# Nanobody edits against the biotin/lipoyl attachment protein

Target, biotin/lipoyl attachment protein: MTVSIQMAGNLWKVHVKAGDQIEKGQEVAILESMKMEIPIVADRSGIVKEVKKKEGDFVNEGDVLLELSNSTQ

Starting nanobody (both chains numbered sequentially): QVQLQESGGGLVQAGGSLRLSCAASGSIDSNTVMGWYRQAPGKQRELVAVIWRGRSGSADSVKGRFTISRDNAKNTVYLQMDSLRPEDTAVYYCNAIVLGDTVEKYWGQGTQVTVSS

Structure prediction before any mutation:
Amino acid sequence: MTVSIQMAGNLWKVHVKAGDQIEKGQEVAILESMKMEIPIVADRSGIVKEVKKKEGDFVNEGDVLLELSNSTQ
Amino acid sequence: QVQLQESGGGLVQAGGSLRLSCAASGSIDSNTVMGWYRQAPGKQRELVAVIWRGRSGSADSVKGRFTISRDNAKNTVYLQMDSLRPEDTAVYYCNAIVLGDTVEKYWGQGTQVTVSS
Repeated sequence: MTVSIQMAGNLWKVHVKAGDQIEKGQEVAILESMKMEIPIVADRSGIVKEVKKKEGDFVNEGDVLLELSNSTQ
Repeated sequence: QVQLQESGGGLVQAGGSLRLSCAASGSIDSNTVMGWYRQAPGKQRELVAVIWRGRSGSADSVKGRFTISRDNAKNTVYLQMDSLRPEDTAVYYCNAIVLGDTVEKYWGQGTQVTVSS
């Protein structure tokens, strides 16, 4: 299961790390796109298995940000 | 649900102008990220301009030449393209990202812009 980047930009902040529980609707990162700080919101609950991108990376729509374990919530 | 319909593409000489329109069916609000992407043959689709919560911006490659705007009364987003160059030739796509308790993403079908030298 994954949480993916919704639009192109620079990954300005990542709020979560491996092991964290996240909830559907939670802001998990901030994308800087064209000088706007646009939230990246989780579309599913789960435990973060791996964060696939780091702060400062340029990212494209569809890139995987988070790999999740199966959700128990 | 949102459906997006682009229009306004065509053939134009270098140095010319075009205005693209993206009419949205359904409700979009200021917390909807609206954007224009383009894809030239053999290249990856790239973000060109975005407007969100009353703020707007454009990619460095088109800065000063392309301006995104939004008319909430007409539920329509525009891309004004000035000083067009042959390298602006691409299919232009309108995109909406509705931010809420889920994230919903919508694309238009695209409109071709061809800039002749």

All structures and binding effects here are model predictions, and experiments might show otherwise.

## CDR3 near the target's Gln6 and Gly25

In trial 1, lysine in place of the binder's Asp101 and arginine in place of Lys105 made no predicted difference to binding. Position 101 only grazed the target's Lys24 and Gly25 with either charge. Arg105 kept the salt bridge to the target's Glu61, packed against Gln6 instead of Glu61, and added a hydrogen bond to the Ile5 backbone. Neither edit was kept.

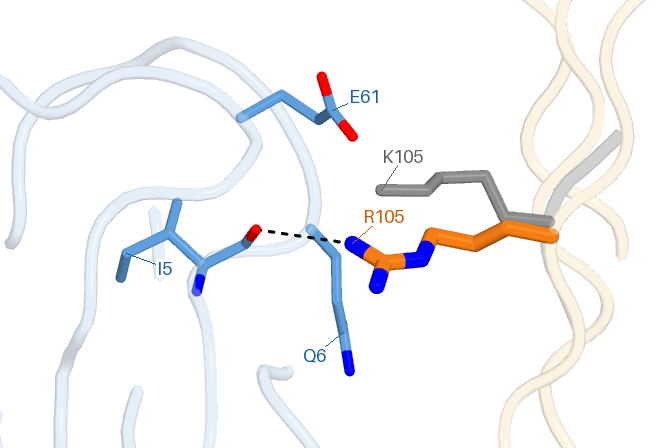
Arginine (orange) in place of Lys105 (gray), with the target's Ile5, Gln6 and Glu61 (blue). Dashes in these pictures mark polar contacts in a single prediction; some don't hold up in repeat predictions, and the text doesn't count them.

In trial 2, the binder with arginine in place of Gly100 was predicted to match the best design so far, still the starting sequence. Glycine had brushed the target's Val41, and arginine merely brushed Val41 and Gly25, finding no partner for its charge.

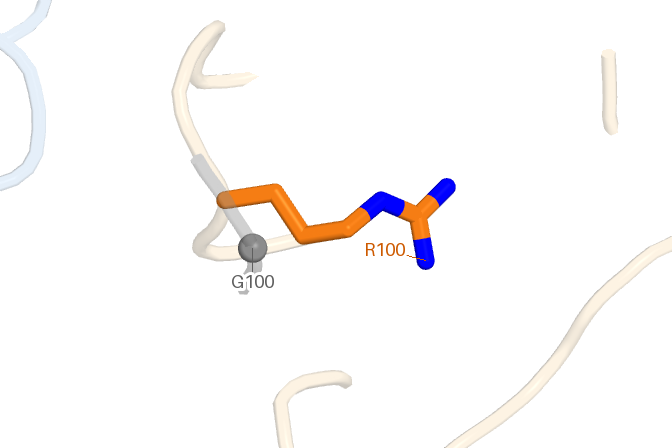
Arginine in place of Gly100, with no target residue near enough to draw.

## CDR2 and its neighbours along the target's Met34 to Pro39

Introduced in trial 3, lysine in place of the binder's Trp52 was a predicted setback. Tryptophan had rested on the target's Ile38 and Pro39, while the variant could not be placed reliably. A flexible, charged chain is probably a poor substitute for a ring on this nonpolar patch.

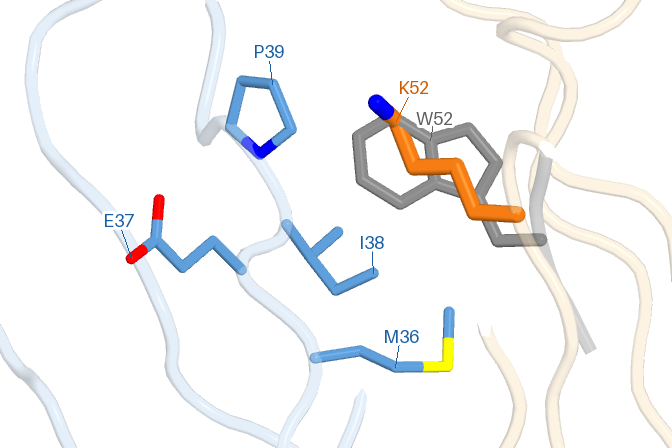
Lysine in place of Trp52, with the target's Met36, Glu37, Ile38 and Pro39.

In trial 4, tyrosine in place of the binder's Arg55 and phenylalanine in place of Gly57 appeared to compromise predicted binding severely. Arg55 had hydrogen-bonded to the backbone of the target's Lys35 and lain against Met36, and Gly57 had skimmed Met34 and Met36. No dependable complex emerged, so lost arginine contacts and crowding at 57 both remained possible causes.

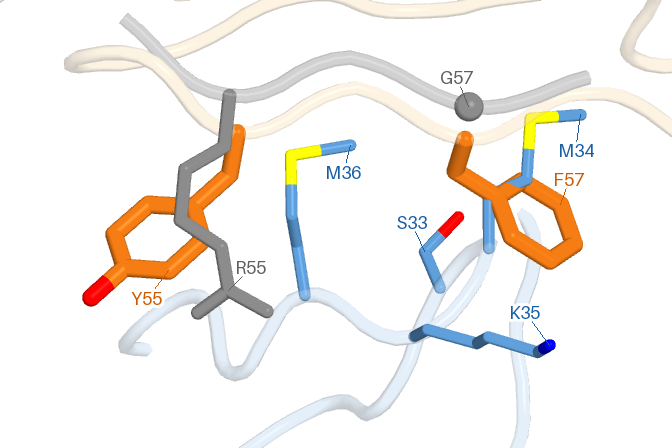
Tyrosine in place of Arg55 and phenylalanine in place of Gly57, overlaid on the earlier pose beside the target's Ser33 to Met36.

In trial 5, phenylalanine in place of both Trp52 and Val103 left the binder's predicted affinity about the same. Phe52 still covered the target's Ile38 and Pro39, suggesting that a smaller ring could do that job. Phe103 stayed against Gln6 and exchanged Val41 for Asp43. Neither edit was carried forward.

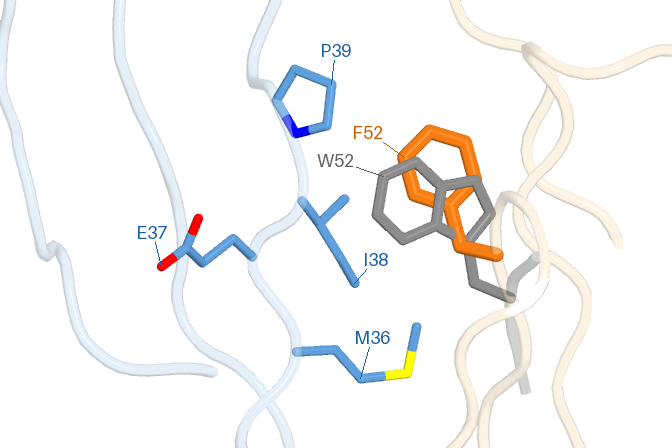
Phenylalanine in place of Trp52, with the target's Met36 to Pro39.

In trial 6, the binder with aspartate in place of Ser58 and asparagine in place of Ile97 was predicted to equal the best design so far. Position 58 stayed at the fringe of the target's Met34. Ile97 had packed against Gln6 and Met7, whereas asparagine only grazed Gln6. The contacts did not explain why that loss went unpenalized.

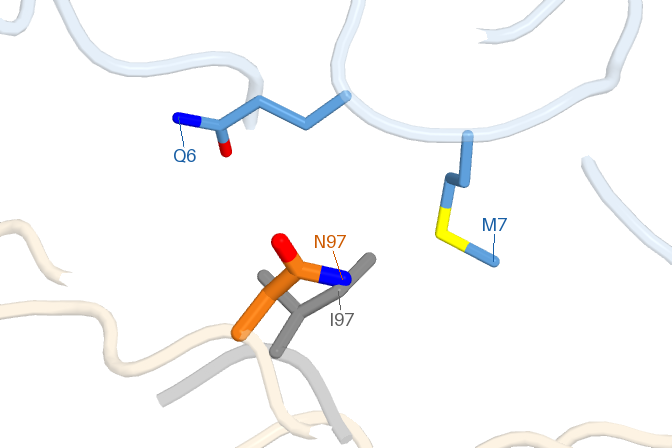
Asparagine in place of Ile97, with the target's Gln6 and Met7.

Introduced in trial 7, alanine in place of the binder's Val50 and valine in place of Ser56 were together neutral for predicted binding. Alanine scarcely reached the target's Met7, Met34 and Met36, which Val50 had packed against, and position 56 remained peripheral. Trp52 and Lys105 gained hydrogen bonds to the backbone of the target's Glu37 and Gln6, respectively, perhaps offsetting the loss.

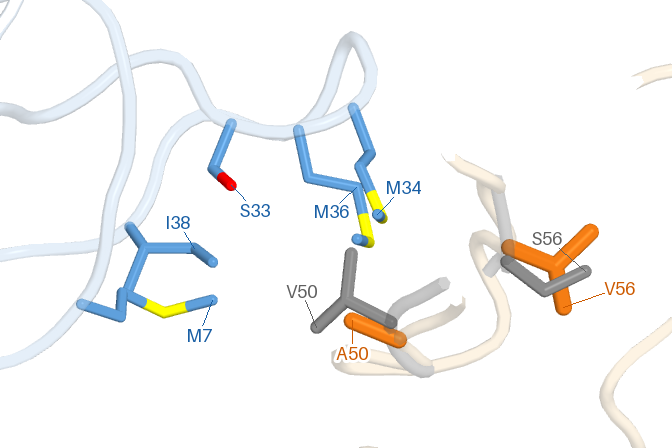
Alanine in place of Val50 and valine in place of Ser56, with the target's Met7, Ser33, Met34, Met36 and Ile38.

## CDR3 beside the target's Glu61

In trial 8, arginine in place of the binder's Lys105, this time alone, appeared neutral in the prediction. It lay against the target's Gln6 and gave up lysine's packing and salt bridge with Glu61. Since arginine had kept that bridge in trial 1 with a similar outcome, the bridge was probably not decisive.

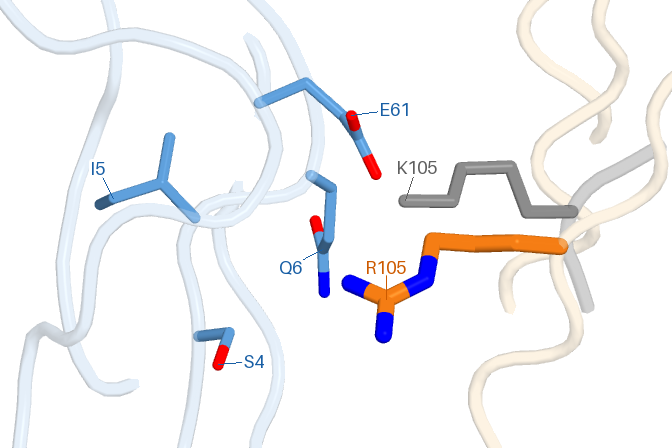
Arginine in place of Lys105, with the target's Ser4, Ile5, Gln6 and Glu61.

## CDR2 residues 56 to 58, with CDR3

In trial 9, arginine in place of Gly57 and isoleucine in place of Leu99 made the binder's predicted binding worse. Leu99 had packed against the target's Pro39, but the variant's placement was too uncertain to read new contacts. Either a long side chain at 57 or altered branching at 99 could have disturbed the fit.

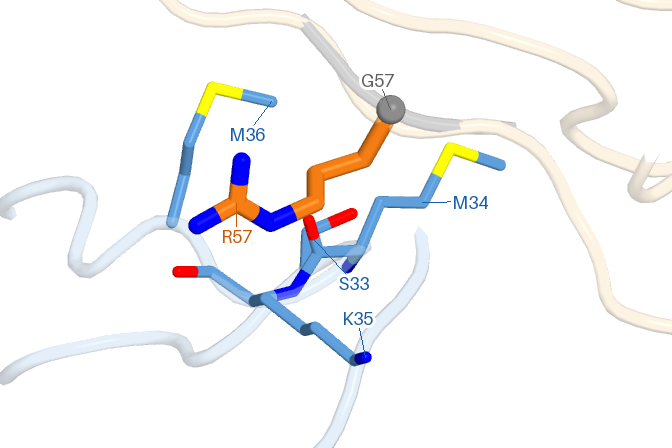
Arginine in place of Gly57, overlaid on the earlier pose beside the target's Ser33 to Met36.

In trial 10, the binder with isoleucine in place of Ser56 and aspartate in place of Gly57 was predicted to underperform the best design so far. Both original residues had only skirted the target's Met36, with Gly57 also near Met34, and the variant had no trustworthy pose. Valine at 56 had been tolerated in trial 7, which cast more suspicion on 57.

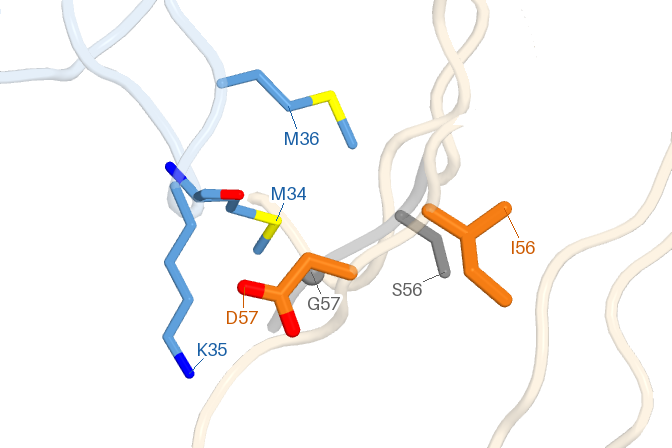
Isoleucine in place of Ser56 and aspartate in place of Gly57, with the target's Met34, Lys35 and Met36.

Introduced in trial 11, alanine in place of the binder's Ser58 and aspartate in place of Ile97 were a setback for modelled binding. The new contacts could not be established. Ser58 had hardly met the target, so a charge beside the target's nonpolar Met7 seemed the likelier cause, particularly as uncharged asparagine had been tolerated in trial 6.

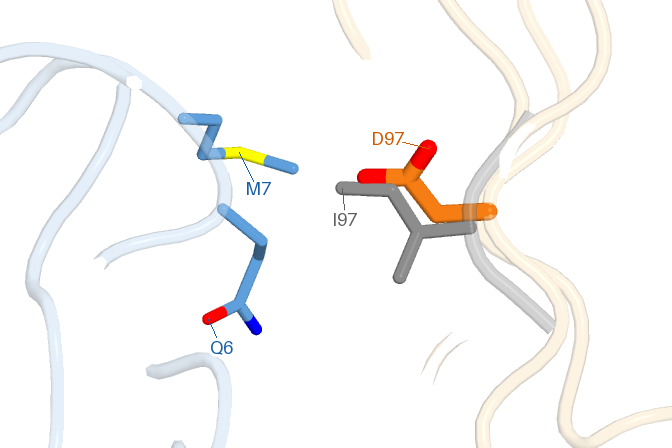
Aspartate in place of Ile97, with the target's Gln6 and Met7.

In trial 12, serine in place of the binder's Gly57 and histidine in place of Asp101 appeared to weaken predicted binding. Both original residues had made only glancing contacts, and the complex again became uncertain. Every replacement of Gly57 had now fared worse, though always with a second edit. If even serine was too much, CDR2 may need glycine's backbone freedom or its lack of bulk.

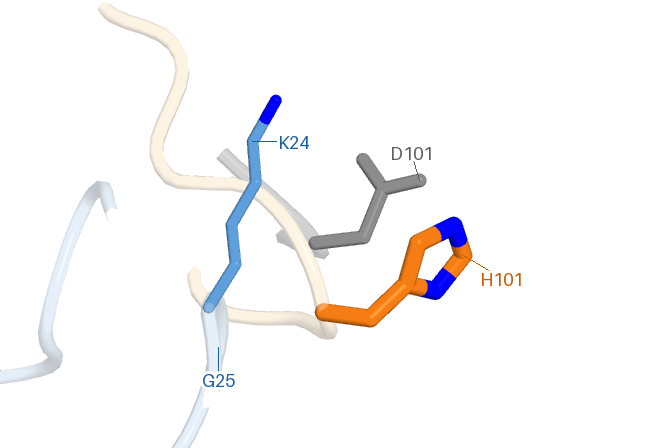
Histidine in place of Asp101, with the target's Lys24 and Gly25.

## CDR2 and CDR3 around the target's Met7 and Met36

In trial 13, leucine in place of Ile51 made the binder's predicted binding better, and the variant became the best design so far. Isoleucine had no consistent target contact and leucine only brushed Met36, so the effect was probably indirect. Elsewhere, Leu99 took over the target's Val41 from Val103, Lys105 gained a hydrogen bond to the Gln6 backbone, and Leu47 lost its packing with Ala8.

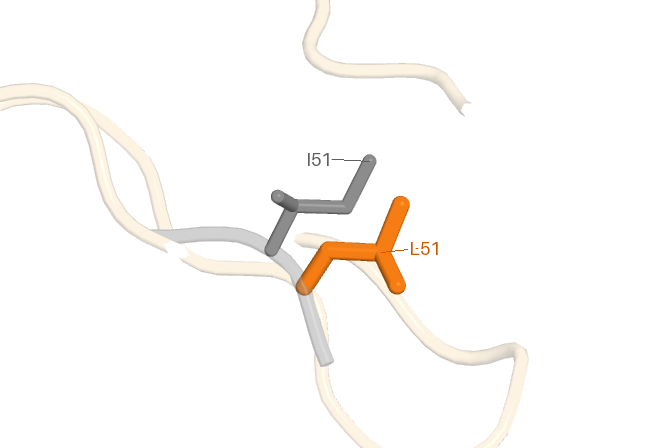
Leucine in place of Ile51, with no target residue near enough to draw.

In trial 14, the binder with tyrosine in place of Ile97 and proline in place of Gly100 was predicted to fall short of the Leu51 design. Tyrosine kept contact with the target's Gln6 but lost Met7, while Pro100 only skimmed Val41. The binder's Trp107 newly reached Glu61. The ring may have fitted poorly, or proline may have constrained CDR3.

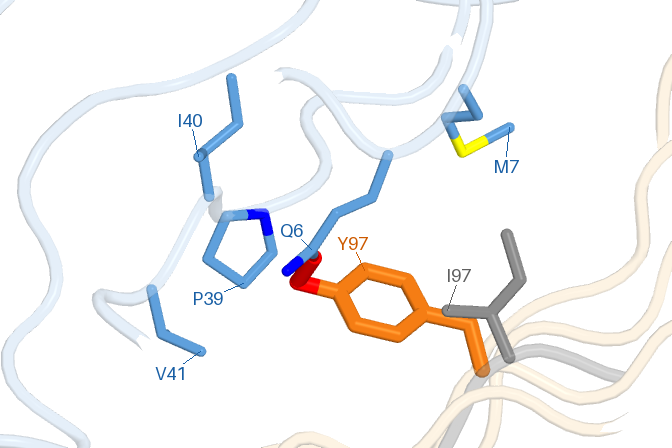
Tyrosine in place of Ile97, with the target's Gln6, Met7, Pro39, Ile40 and Val41.

Introduced into the Leu51 design in trial 15, leucine in place of Ile97 and lysine in place of Asp101 were a predicted improvement, and both were kept. Leu97 packed against the target's Gln6 and Met7 as before, and position 101 stayed loosely near Lys24, Gly25, Ala42 and Asp43. These unchanged contacts did not explain the gain. Lys101 had been part of a neutral pair in trial 1, but neither edit was tested alone.

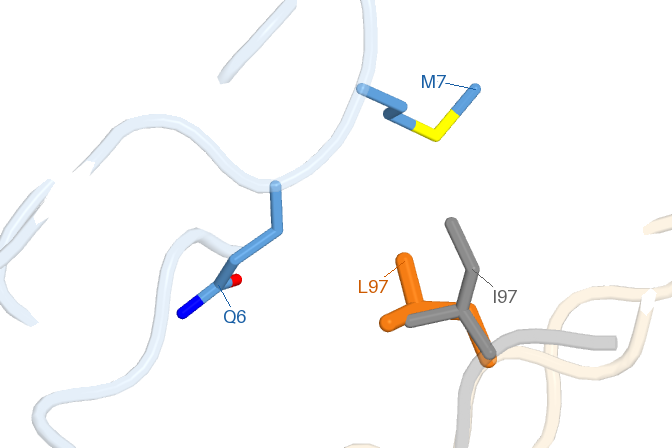
Leucine in place of Ile97, with the target's Gln6 and Met7.

In trial 16, isoleucine in place of the binder's Val50 and phenylalanine in place of Trp52 appeared to boost predicted binding further, and both were kept. Ile50 retained the target's Met7, Met34 and Met36 and also reached Ser33 and Ile38. Phe52 stayed on Ile38 and Pro39, but lacked the hydrogen bond to the Glu37 backbone that Trp52 made in the preceding design. Fuller nonpolar packing plausibly helped, though the edits' shares could not be separated.

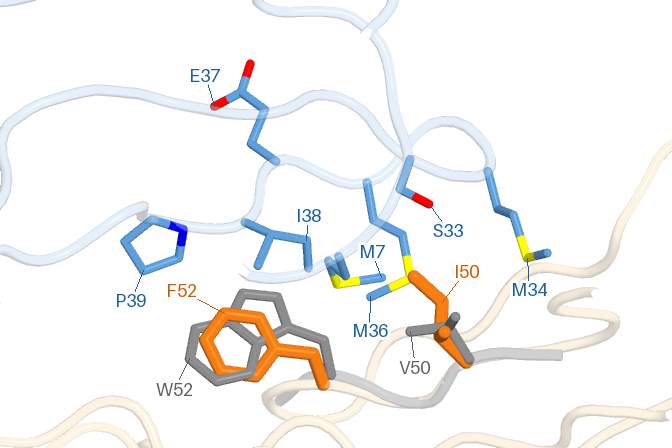
Isoleucine in place of Val50 and phenylalanine in place of Trp52, with the target's Met7, Ser33, Met34 and Met36 to Pro39.

## What this target wants from a binder

The best design overall carried Ile50, Leu51, Phe52, Leu97 and Lys101. It was predicted to bind far better than the start, with a confidently modelled interface.

Final nanobody: QVQLQESGGGLVQAGGSLRLSCAASGSIDSNTVMGWYRQAPGKQRELVAILFRGRSGSADSVKGRFTISRDNAKNTVYLQMDSLRPEDTAVYYCNALVLGKTVEKYWGQGTQVTVSS

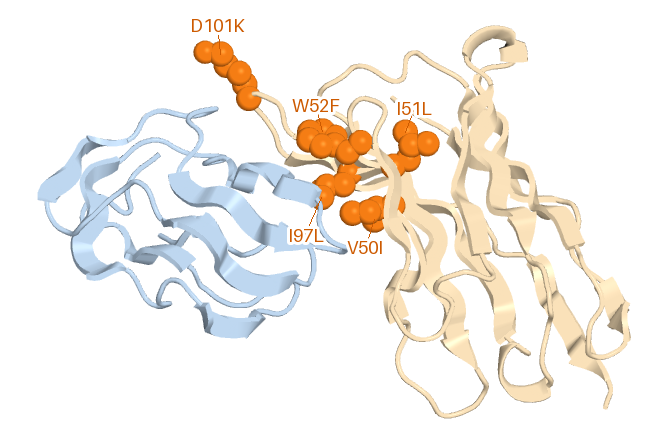
The final complex, with the target pale blue, the binder pale orange and the changed side chains as orange spheres.

The predictions favored close nonpolar cover of the target's Met7, Met34, Met36, Ile38 and Pro39. On the binder, that meant isoleucine at 50, an aromatic ring at 52 and leucine at 97, supported by Val33, Leu47 and Leu99. Leucine at 51, just off the interface, gave the only gain traceable to a single edit.

At the edges, the binder's Arg55 lay against the target's Met36, and Lys105 met Gln6 and Glu61, although arginine served equally at 105. Positions 100 and 101 could accommodate a positive charge. The predictions argued against lysine at 52 and, less certainly because the edits were paired, against aspartate or tyrosine at 97 and any replacement of Gly57.